Q: A leucine in one of the target's loops is cradled by a nanobody's framework and all three of its binding loops. The target is protein disulfide-isomerase from Aspergillaceae, possibly a single domain.

The target sequence: MLAPKFEAAAAELKNDKIPLVKVDCTREGRLCDDFDIRAYPTLKVFRGLESHEPYDGSQQTESIISYMIDESISTGAGALYYQSYD

The starting nanobody: QVQLQESGGGLVQAGGSLRLSCAASGSNIRPLVMGWYRQAPGKEREFVATIVENGNTDYADSVKGRFTISRDNAKNTVYLQMNSLKPEDTAVYYCAVHAVDEDDDPYLSKYWGQGTQVTVSS

Predicted structure:
Amino acid sequence: MLAPKFEAAAAELKNDKIPLVKVDCTREGRLCDDFDIRAYPTLKVFRGLESHEPYDGSQQTESIISYMIDESISTGAGALYYQSYD
Amino acid sequence: QVQLQESGGGLVQAGGSLRLSCAASGSNIRPLVMGWYRQAPGKEREFVATIVENGNTDYADSVKGRFTISRDNAKNTVYLQMNSLKPEDTAVYYCAVHAVDEDDDPYLSKYWGQGTQVTVSS
């Protein structure tokens, strides 16, 4: 399951101030439509208001942690975990 | 709950400068990404600039070298310094923020300001 692994990575990365946060597409339908979110869960890396790129690493906690540390050094990125409850 | 207050727009001569501000207020919010869009009459809203919580920035090609975005994280405020203004910069400028309310489950929400008019006369 990706959700518990993402949550574990988010907790670990709080000390590094790298934001890993969720998006509830049931509540933020327009935002999710704008970024063409068609499947759930979806994990993306963000670098600004317009830059959302697929996360293409392993979905294990340690892989998410190391991926986002590398992205943060070069781009200041964070990650978004898109989900829907419908 | 989260409110955005824009200021700093106005009328300016071509070649002049303006500084826009947008303050995000609300209990225990964390603005992860802030930035600006603009919309001229009869045109689609277009991206102008963005700044991430860590200070990284990006700009539309049309404003690179002329506009500078910055933020004050202690005040949850984003600024747009607009130099060398041209008549084609005339638009309503909108603040946009992606933020998390840290008192609730930390879900991201998108917020828009009401807009501030910038008019550049030739």

What surrounds that leucine?

A: It is the target's Leu49, met by the binder's Val33, Tyr37, Thr50, Ala96 and His98. Nearby, CDR3 lies along the target's strand from Val21 to Asp24. Numbering is sequential along each chain, with no antibody scheme. Every structure and verdict on binding here is computed, not measured. Mutations are always in the binder, and each mutant is compared with the working design, the best so far.

Q: What does I29L do? Ile29, in CDR1, has no lasting contact with the target.

A: It comes out behind in the prediction, and the complex cannot be placed reliably. The contacts offer no explanation.

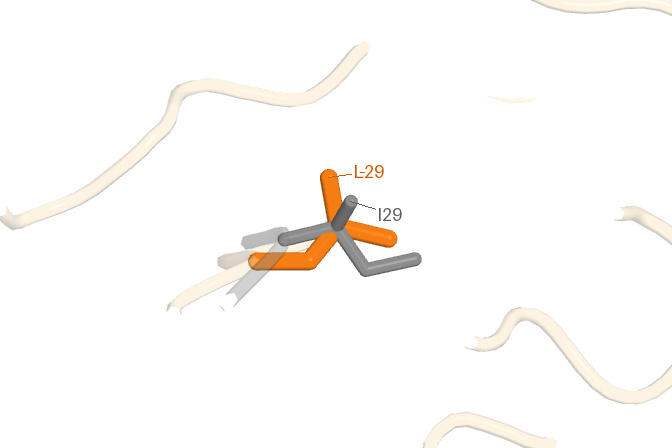
I29L, with no target residue near enough to draw; close-ups show old side chains in gray, new ones in orange and target residues in blue. In every panel, a dashed line is a polar contact in that particular model; a bond that most other predictions lack is treated as absent in the text.

Q: And K110E? Lys110, in CDR3, only grazes the target's Glu28, Leu31 and Asp34.

A: This mutant comes out ahead and becomes the working design. Glu110 makes a backbone hydrogen bond to the target's Glu28 and a salt bridge with the target's Arg30. The binder's own Arg30 gains a hydrogen bond to the target's Lys17 backbone. Turning a loose contact into a charge pair probably helps.

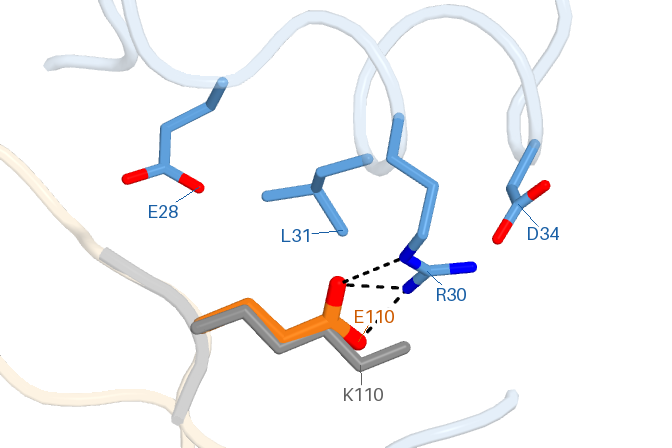
K110E beside the target's Glu28, Arg30, Leu31 and Asp34.

Q: What about V52I+L108K? Val52, in CDR2, rests on the target's Arg47. Leu108, in CDR3, sits against the target's Val21, Val23 and Leu80, and pairs backbones with Lys22.

A: The prediction puts it far behind, with no dependable binding arrangement. Burying a lysine's charge in that hydrophobic patch is plausibly costly, though the isoleucine may contribute too.

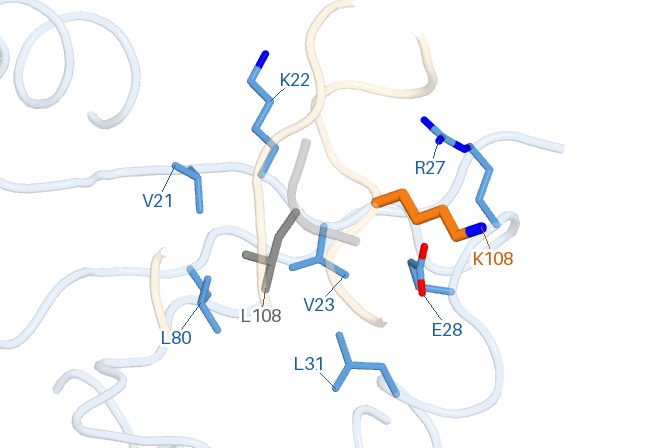
L108K laid onto the earlier pose, near the target's Val21, Val23 and Leu80.

Q: How does T50R fare? Thr50, in CDR2, touches the target's Leu49 and hydrogen-bonds to its backbone.

A: It falls far behind, and its placement is uncertain. Arginine probably cannot fit where a small hydroxyl-bearing side chain reaches the loop's backbone.

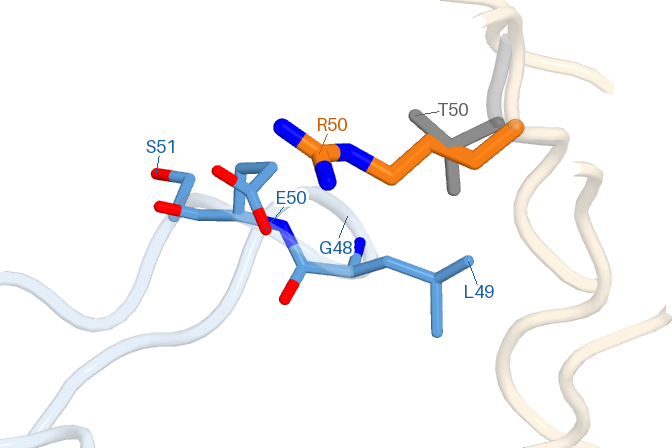
T50R laid onto the earlier pose, beside the target's Gly48, Leu49, Glu50 and Ser51.

Q: Take Y107W+S109E, both in CDR3. Tyr107 lies against the target's Lys22, Asp24 and Tyr85, hydrogen-bonding to Gln83 and Tyr85. Ser109 hydrogen-bonds to the target's Glu28.

A: The mutant comes out about level, so the working design stays. Trp107 covers the same area plus the target's Val23 and Gln83, without the hydrogen bonds. Glu109 forms a salt bridge with the target's Arg27 but sits near the like-charged Glu28. Gains and losses may cancel.

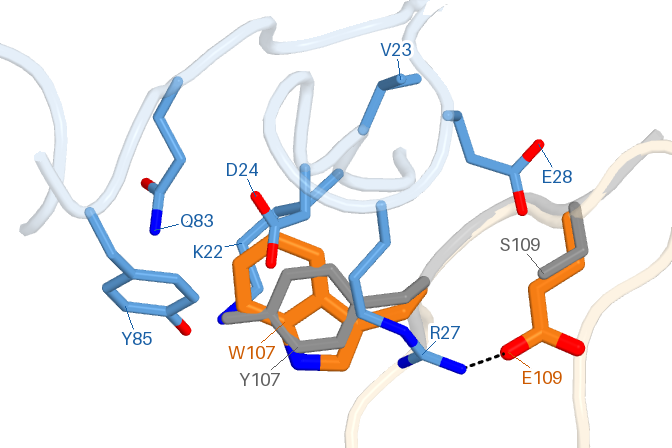
Y107W+S109E with the target's Lys22, Arg27, Glu28, Gln83 and Tyr85.

Q: And R30L+Y107W? The binder's Arg30, in CDR1, hydrogen-bonds to the target's Lys17 backbone, and Tyr107 is as just described.

A: This pair lands far behind, without a trustworthy pose. Since tryptophan was tolerated alongside Glu109, suspicion falls on Leu30, whose side chain cannot hydrogen-bond, but it is not tested alone.

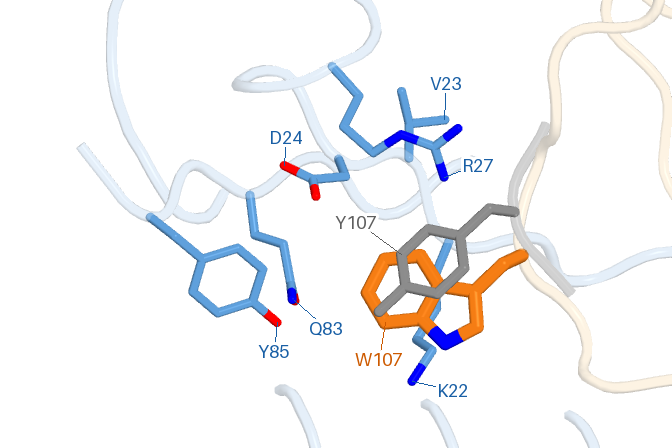
Y107W near the target's Lys22, Asp24, Gln83 and Tyr85.

Q: What happens with V33L+V52Q? Val33, in CDR1, meets the target's Phe46, Gly48 and Leu49, while Val52 meets Arg47.

A: It comes out behind. Leu33 keeps the same partners, and Gln52 adds hydrogen bonds to the backbone of the target's Arg47 and Thr75. Although Glu110 reaches the target's Leu31, the binder's Leu32, Asn56 and Ala96 lose packing against Phe46, Thr75 and Leu49 respectively. The longer side chains may push the surfaces apart.

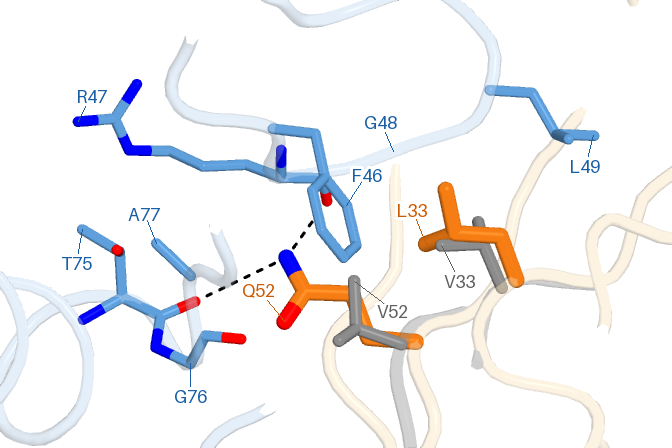
V33L+V52Q around the target's Phe46, Arg47, Gly48, Leu49 and Thr75.

Q: How about V52T+E110L? Val52 leans on the target's Arg47, and Glu110 bonds with the target's Glu28 and Arg30.

A: The working design stays ahead of it in the prediction. Thr52 only skims the target's Arg47, Gly48 and Gly76, and Leu110 hardly reaches Glu28. The salt bridge goes, as does Ser109's hydrogen bond. Loosening either site could account for the result.

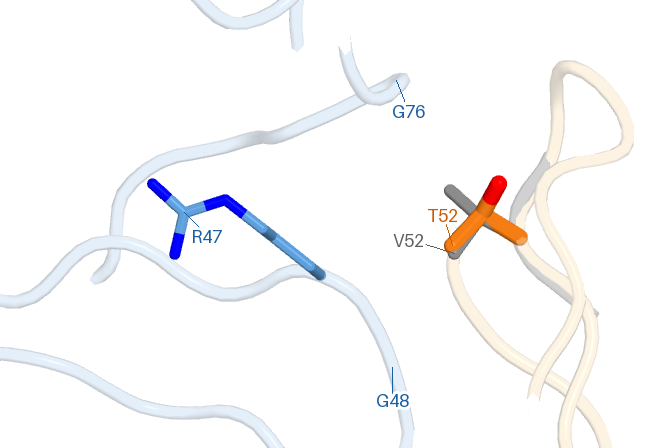
V52T near the target's Arg47, Gly48 and Gly76.

Q: What of N56D+S109F? Asn56, in CDR2, touches the target's Thr75 and hydrogen-bonds to its backbone. Ser109 bonds to the target's Glu28.

A: This mutant also comes out behind. Asp56 bonds to the target's Gly76 backbone instead, and Phe109 lies against Arg27 and Glu28 without a hydrogen bond. Val52 shifts from the target's Arg47 to Gly76, Ala96 loses Leu49, and Glu110 nears the like-charged Asp34. The new packing apparently does not repay these losses.

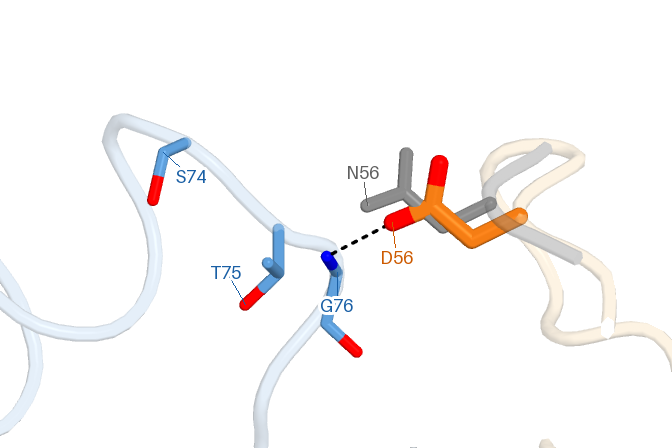
N56D beside the target's Ser74, Thr75 and Gly76.

Q: And N54A+P106Q? Asn54, in CDR2, contacts the target's Gly76. Pro106, in CDR3, touches the target's Val21 and pairs backbones with Lys22.

A: It comes out ahead, and both mutations join the working design. Ala54 just brushes Gly76, and Gln106 keeps the backbone pairing. Val52 now reaches the target's Gly76, and Asp105 forms a salt bridge with Lys14. Against that, Glu110 sits near the target's Asp34, Leu32 loses Phe46, and Asn56 and Tyr107 lose their hydrogen bonds to Thr75 and Tyr85. Removing proline may let CDR3 settle better, but neither mutation can be credited alone.

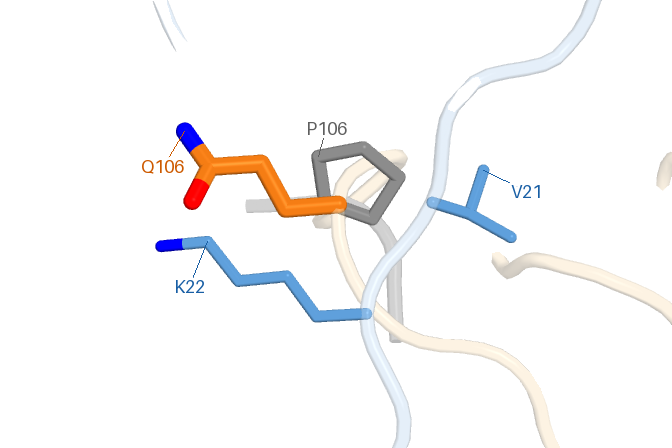
P106Q beside the target's Val21 and Lys22.

Q: What does D105Y+S109Y do in CDR3? Asp105 has that salt bridge with the target's Lys14, and Ser109 its hydrogen bond to Glu28.

A: The prediction places it behind. Tyr105 lies along Lys14 and hydrogen-bonds to it, while Tyr109 bonds to the target's Arg27 and rests on Glu28. Leu32 regains the target's Phe46, and Tyr107 its bond to Tyr85. The original polar pairings may be worth more than this added contact.

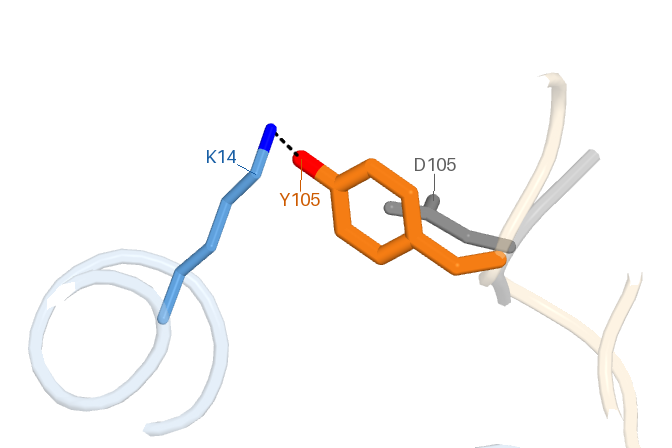
D105Y beside the target's Lys14.

Q: Consider L32M+G35H, in CDR1. Leu32 nestles against the target's Pro19 and Val21, and Gly35 is at the edge of contact with Leu49.

A: It drops far behind, and no convincing complex emerges. Histidine may crowd Leu49 where glycine left room, or the flexible methionine may fit less snugly than leucine.

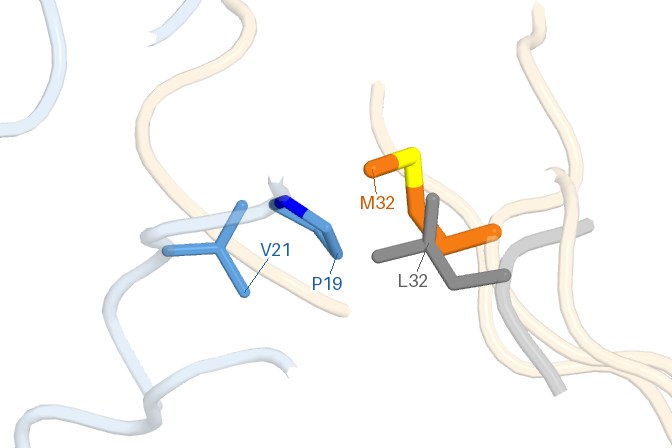
L32M near the target's Pro19 and Val21.

Q: And D103E? Asp103, in CDR3, makes no consistent target contact.

A: It comes out essentially even and is not kept. Glu103 stays clear of the target too, so a slightly longer acid presumably changes little.

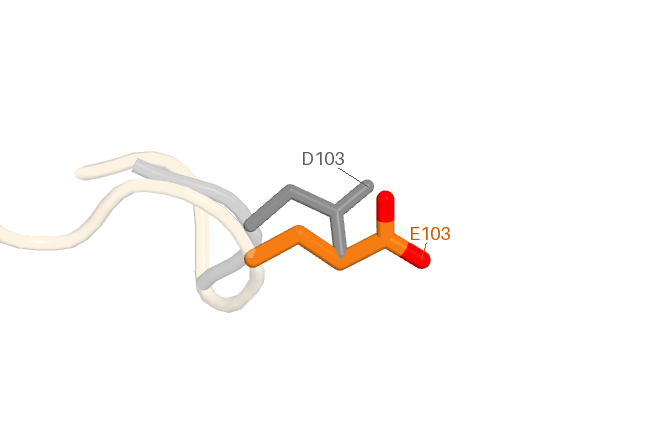
D103E, with no target residue near enough to draw.

Q: What about I29L on the present working design? Ile29 still has no regular partner on the target.

A: This time the two are about level, and Ile29 stays. Leu29 finds no partner either. The earlier setback seems to depend on the surrounding design, for reasons the contacts do not reveal.

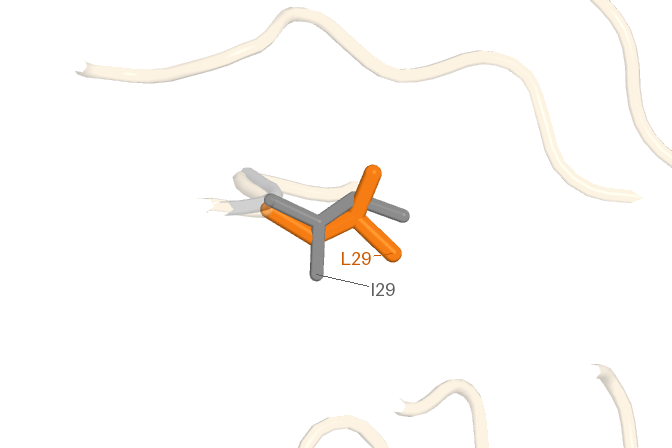
I29L, with no target residue within drawing range.

Q: How does A96V+E110R fare, in CDR3? Ala96 touches the target's Leu49, and Glu110 now sits near the like-charged Asp34.

A: It moves ahead in the prediction and becomes the working design. Val96 keeps the Leu49 contact, and Arg110 lies against the target's Leu31 while forming a salt bridge with Asp34. Leu32 recovers the target's Phe46. Repulsion turned into attraction and a fuller fit around Leu49 are both plausible causes. With the target's Arg30 and Asp34 both nearby, position 110 can apparently use either charge, depending on how the loop sits.

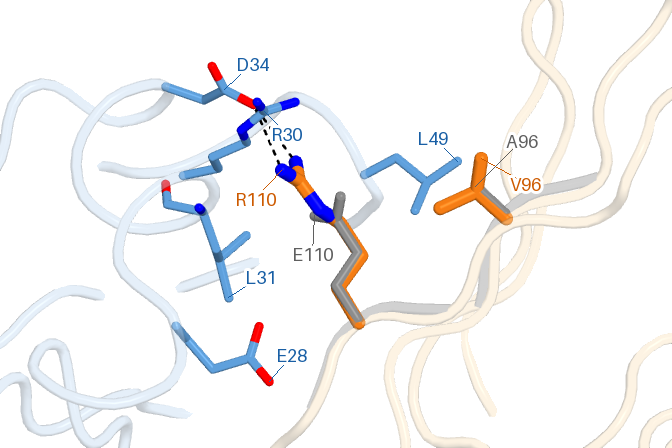
A96V+E110R with the target's Glu28, Arg30, Leu31, Asp34 and Leu49.

Q: And H98L+L108Y, also in CDR3? His98 touches the target's Leu49, and Leu108 occupies the patch of Val21, Val23 and Leu80.

A: That mutant comes out behind. Leu98 contacts the target's Leu31 instead of Leu49, which the binder's Phe47 now reaches. Tyr108 keeps the same partners and the backbone pairing with Lys22. Losing histidine's contact may matter, or tyrosine may suit the aliphatic patch less well.

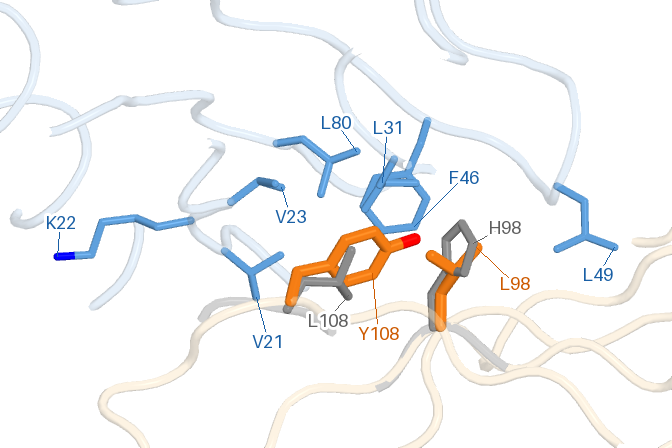
H98L+L108Y among the target's Val21, Val23, Leu31, Leu49 and Leu80.

Q: What happens with G35E+N56Y? Gly35 scarcely meets the target's Leu49, and Asn56 rests on Thr75.

A: It finishes behind the working design. Glu35 sits near the target's like-charged Glu50, and Tyr56 turns to Arg47 and Gly48. The binder's Leu32, Val33 and Tyr37 lose the target's Phe46, Gly48 and Leu49 respectively. Added bulk and repulsion probably loosen the hold on this loop.

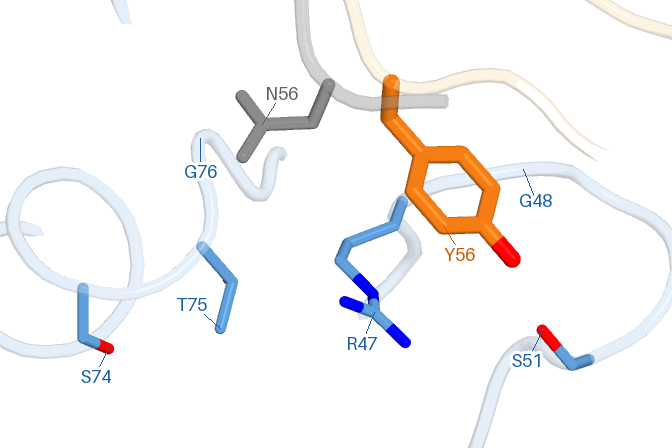
N56Y near the target's Arg47, Gly48 and Thr75.

Q: Take N56S+R110K. Asn56 contacts the target's Thr75, while Arg110 touches Leu31 and pairs with Asp34.

A: It comes out far behind. Yet Ser56 hydrogen-bonds to the Thr75 backbone, and Lys110 keeps both of arginine's partners. The contacts do not explain so large a drop, and either mutation could be responsible.

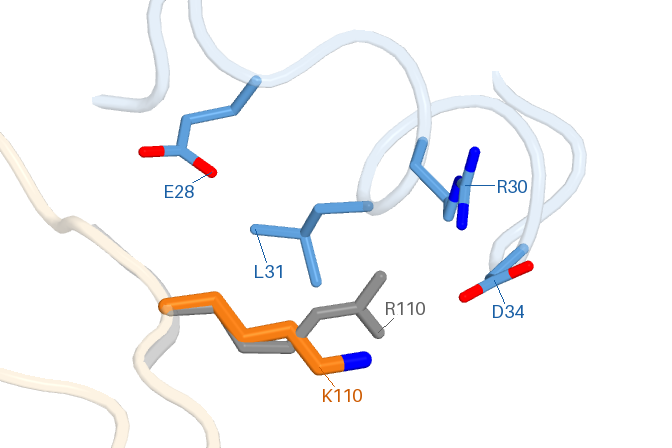
R110K with the target's Glu28, Arg30, Leu31 and Asp34.

Q: And V52I+S109P? Val52 touches the target's Arg47 and Gly76, and Ser109 hydrogen-bonds to Glu28.

A: The prediction leaves it far behind. Ile52 keeps both partners, but Pro109 only grazes Glu28. Leu32 loses the target's Val21 and Phe46, and His98 moves from Leu49 to Leu31, although the binder's Phe47 gains Leu49. Proline may distort CDR3, but isoleucine also appeared in an earlier large setback and cannot be cleared.

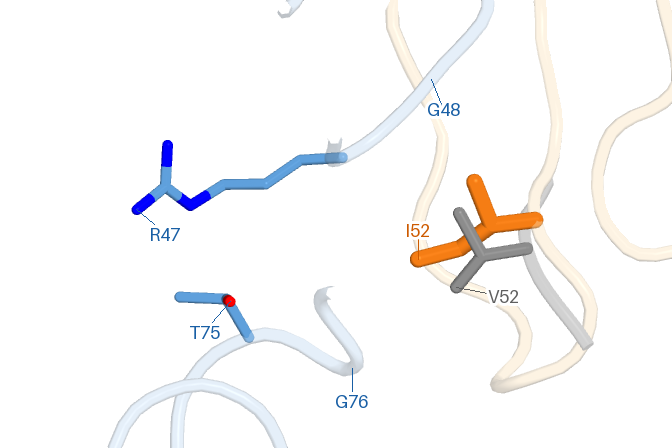
V52I near the target's Arg47, Gly48, Thr75 and Gly76.

Q: Which design is best overall?

A: The one carrying N54A+A96V+P106Q+K110R relative to the start, with position 110 passing through glutamate on the way. It comes out far ahead of the starting nanobody in the prediction, with a confidently modelled interface.

Its sequence: QVQLQESGGGLVQAGGSLRLSCAASGSNIRPLVMGWYRQAPGKEREFVATIVEAGNTDYADSVKGRFTISRDNAKNTVYLQMNSLKPEDTAVYYCVVHAVDEDDDQYLSRYWGQGTQVTVSS

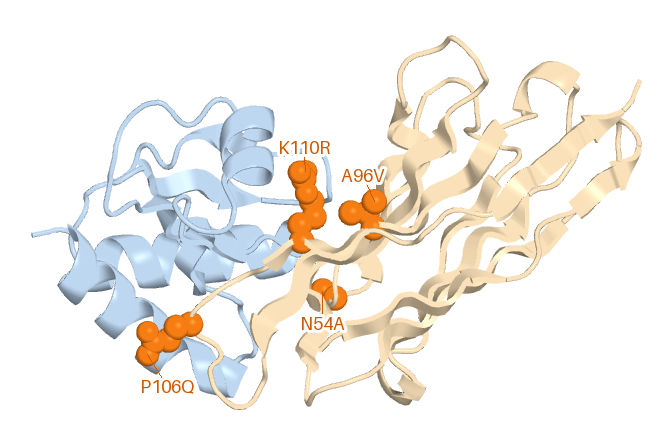
The final complex, with the target pale blue, the binder pale orange and side chains that differ from the start as orange spheres.

Q: What does this target want from a binder?

A: The predictions favor a close fit around the target's Leu49 and its loop, supplied by Val33, Tyr37, Thr50, Val96 and His98, with Tyr37 also bonding to Glu50. They favor a small hydrogen-bonding residue at 50, glycine at 35 and valine at 52. Along the target's strand, they favor leucines at 32 and 108 for the hydrophobic surface around Val21, an aromatic ring at 107, and backbone pairing of 106 and 108 with Lys22.

At the rim, the favored residues are polar: the binder's Arg30 for the target's Lys17 backbone, Asn56 for Thr75, Ser109 for Glu28, and Arg110 for Leu31 and Asp34. Most mutations come in pairs, so these individual preferences are inferences.

The predictions argue against extra bulk around the Leu49 loop, an acid near the target's Glu50, a charge at 108, and rings at 109. Even conservative swaps that keep their contacts can belong to mutants predicted to bind much worse.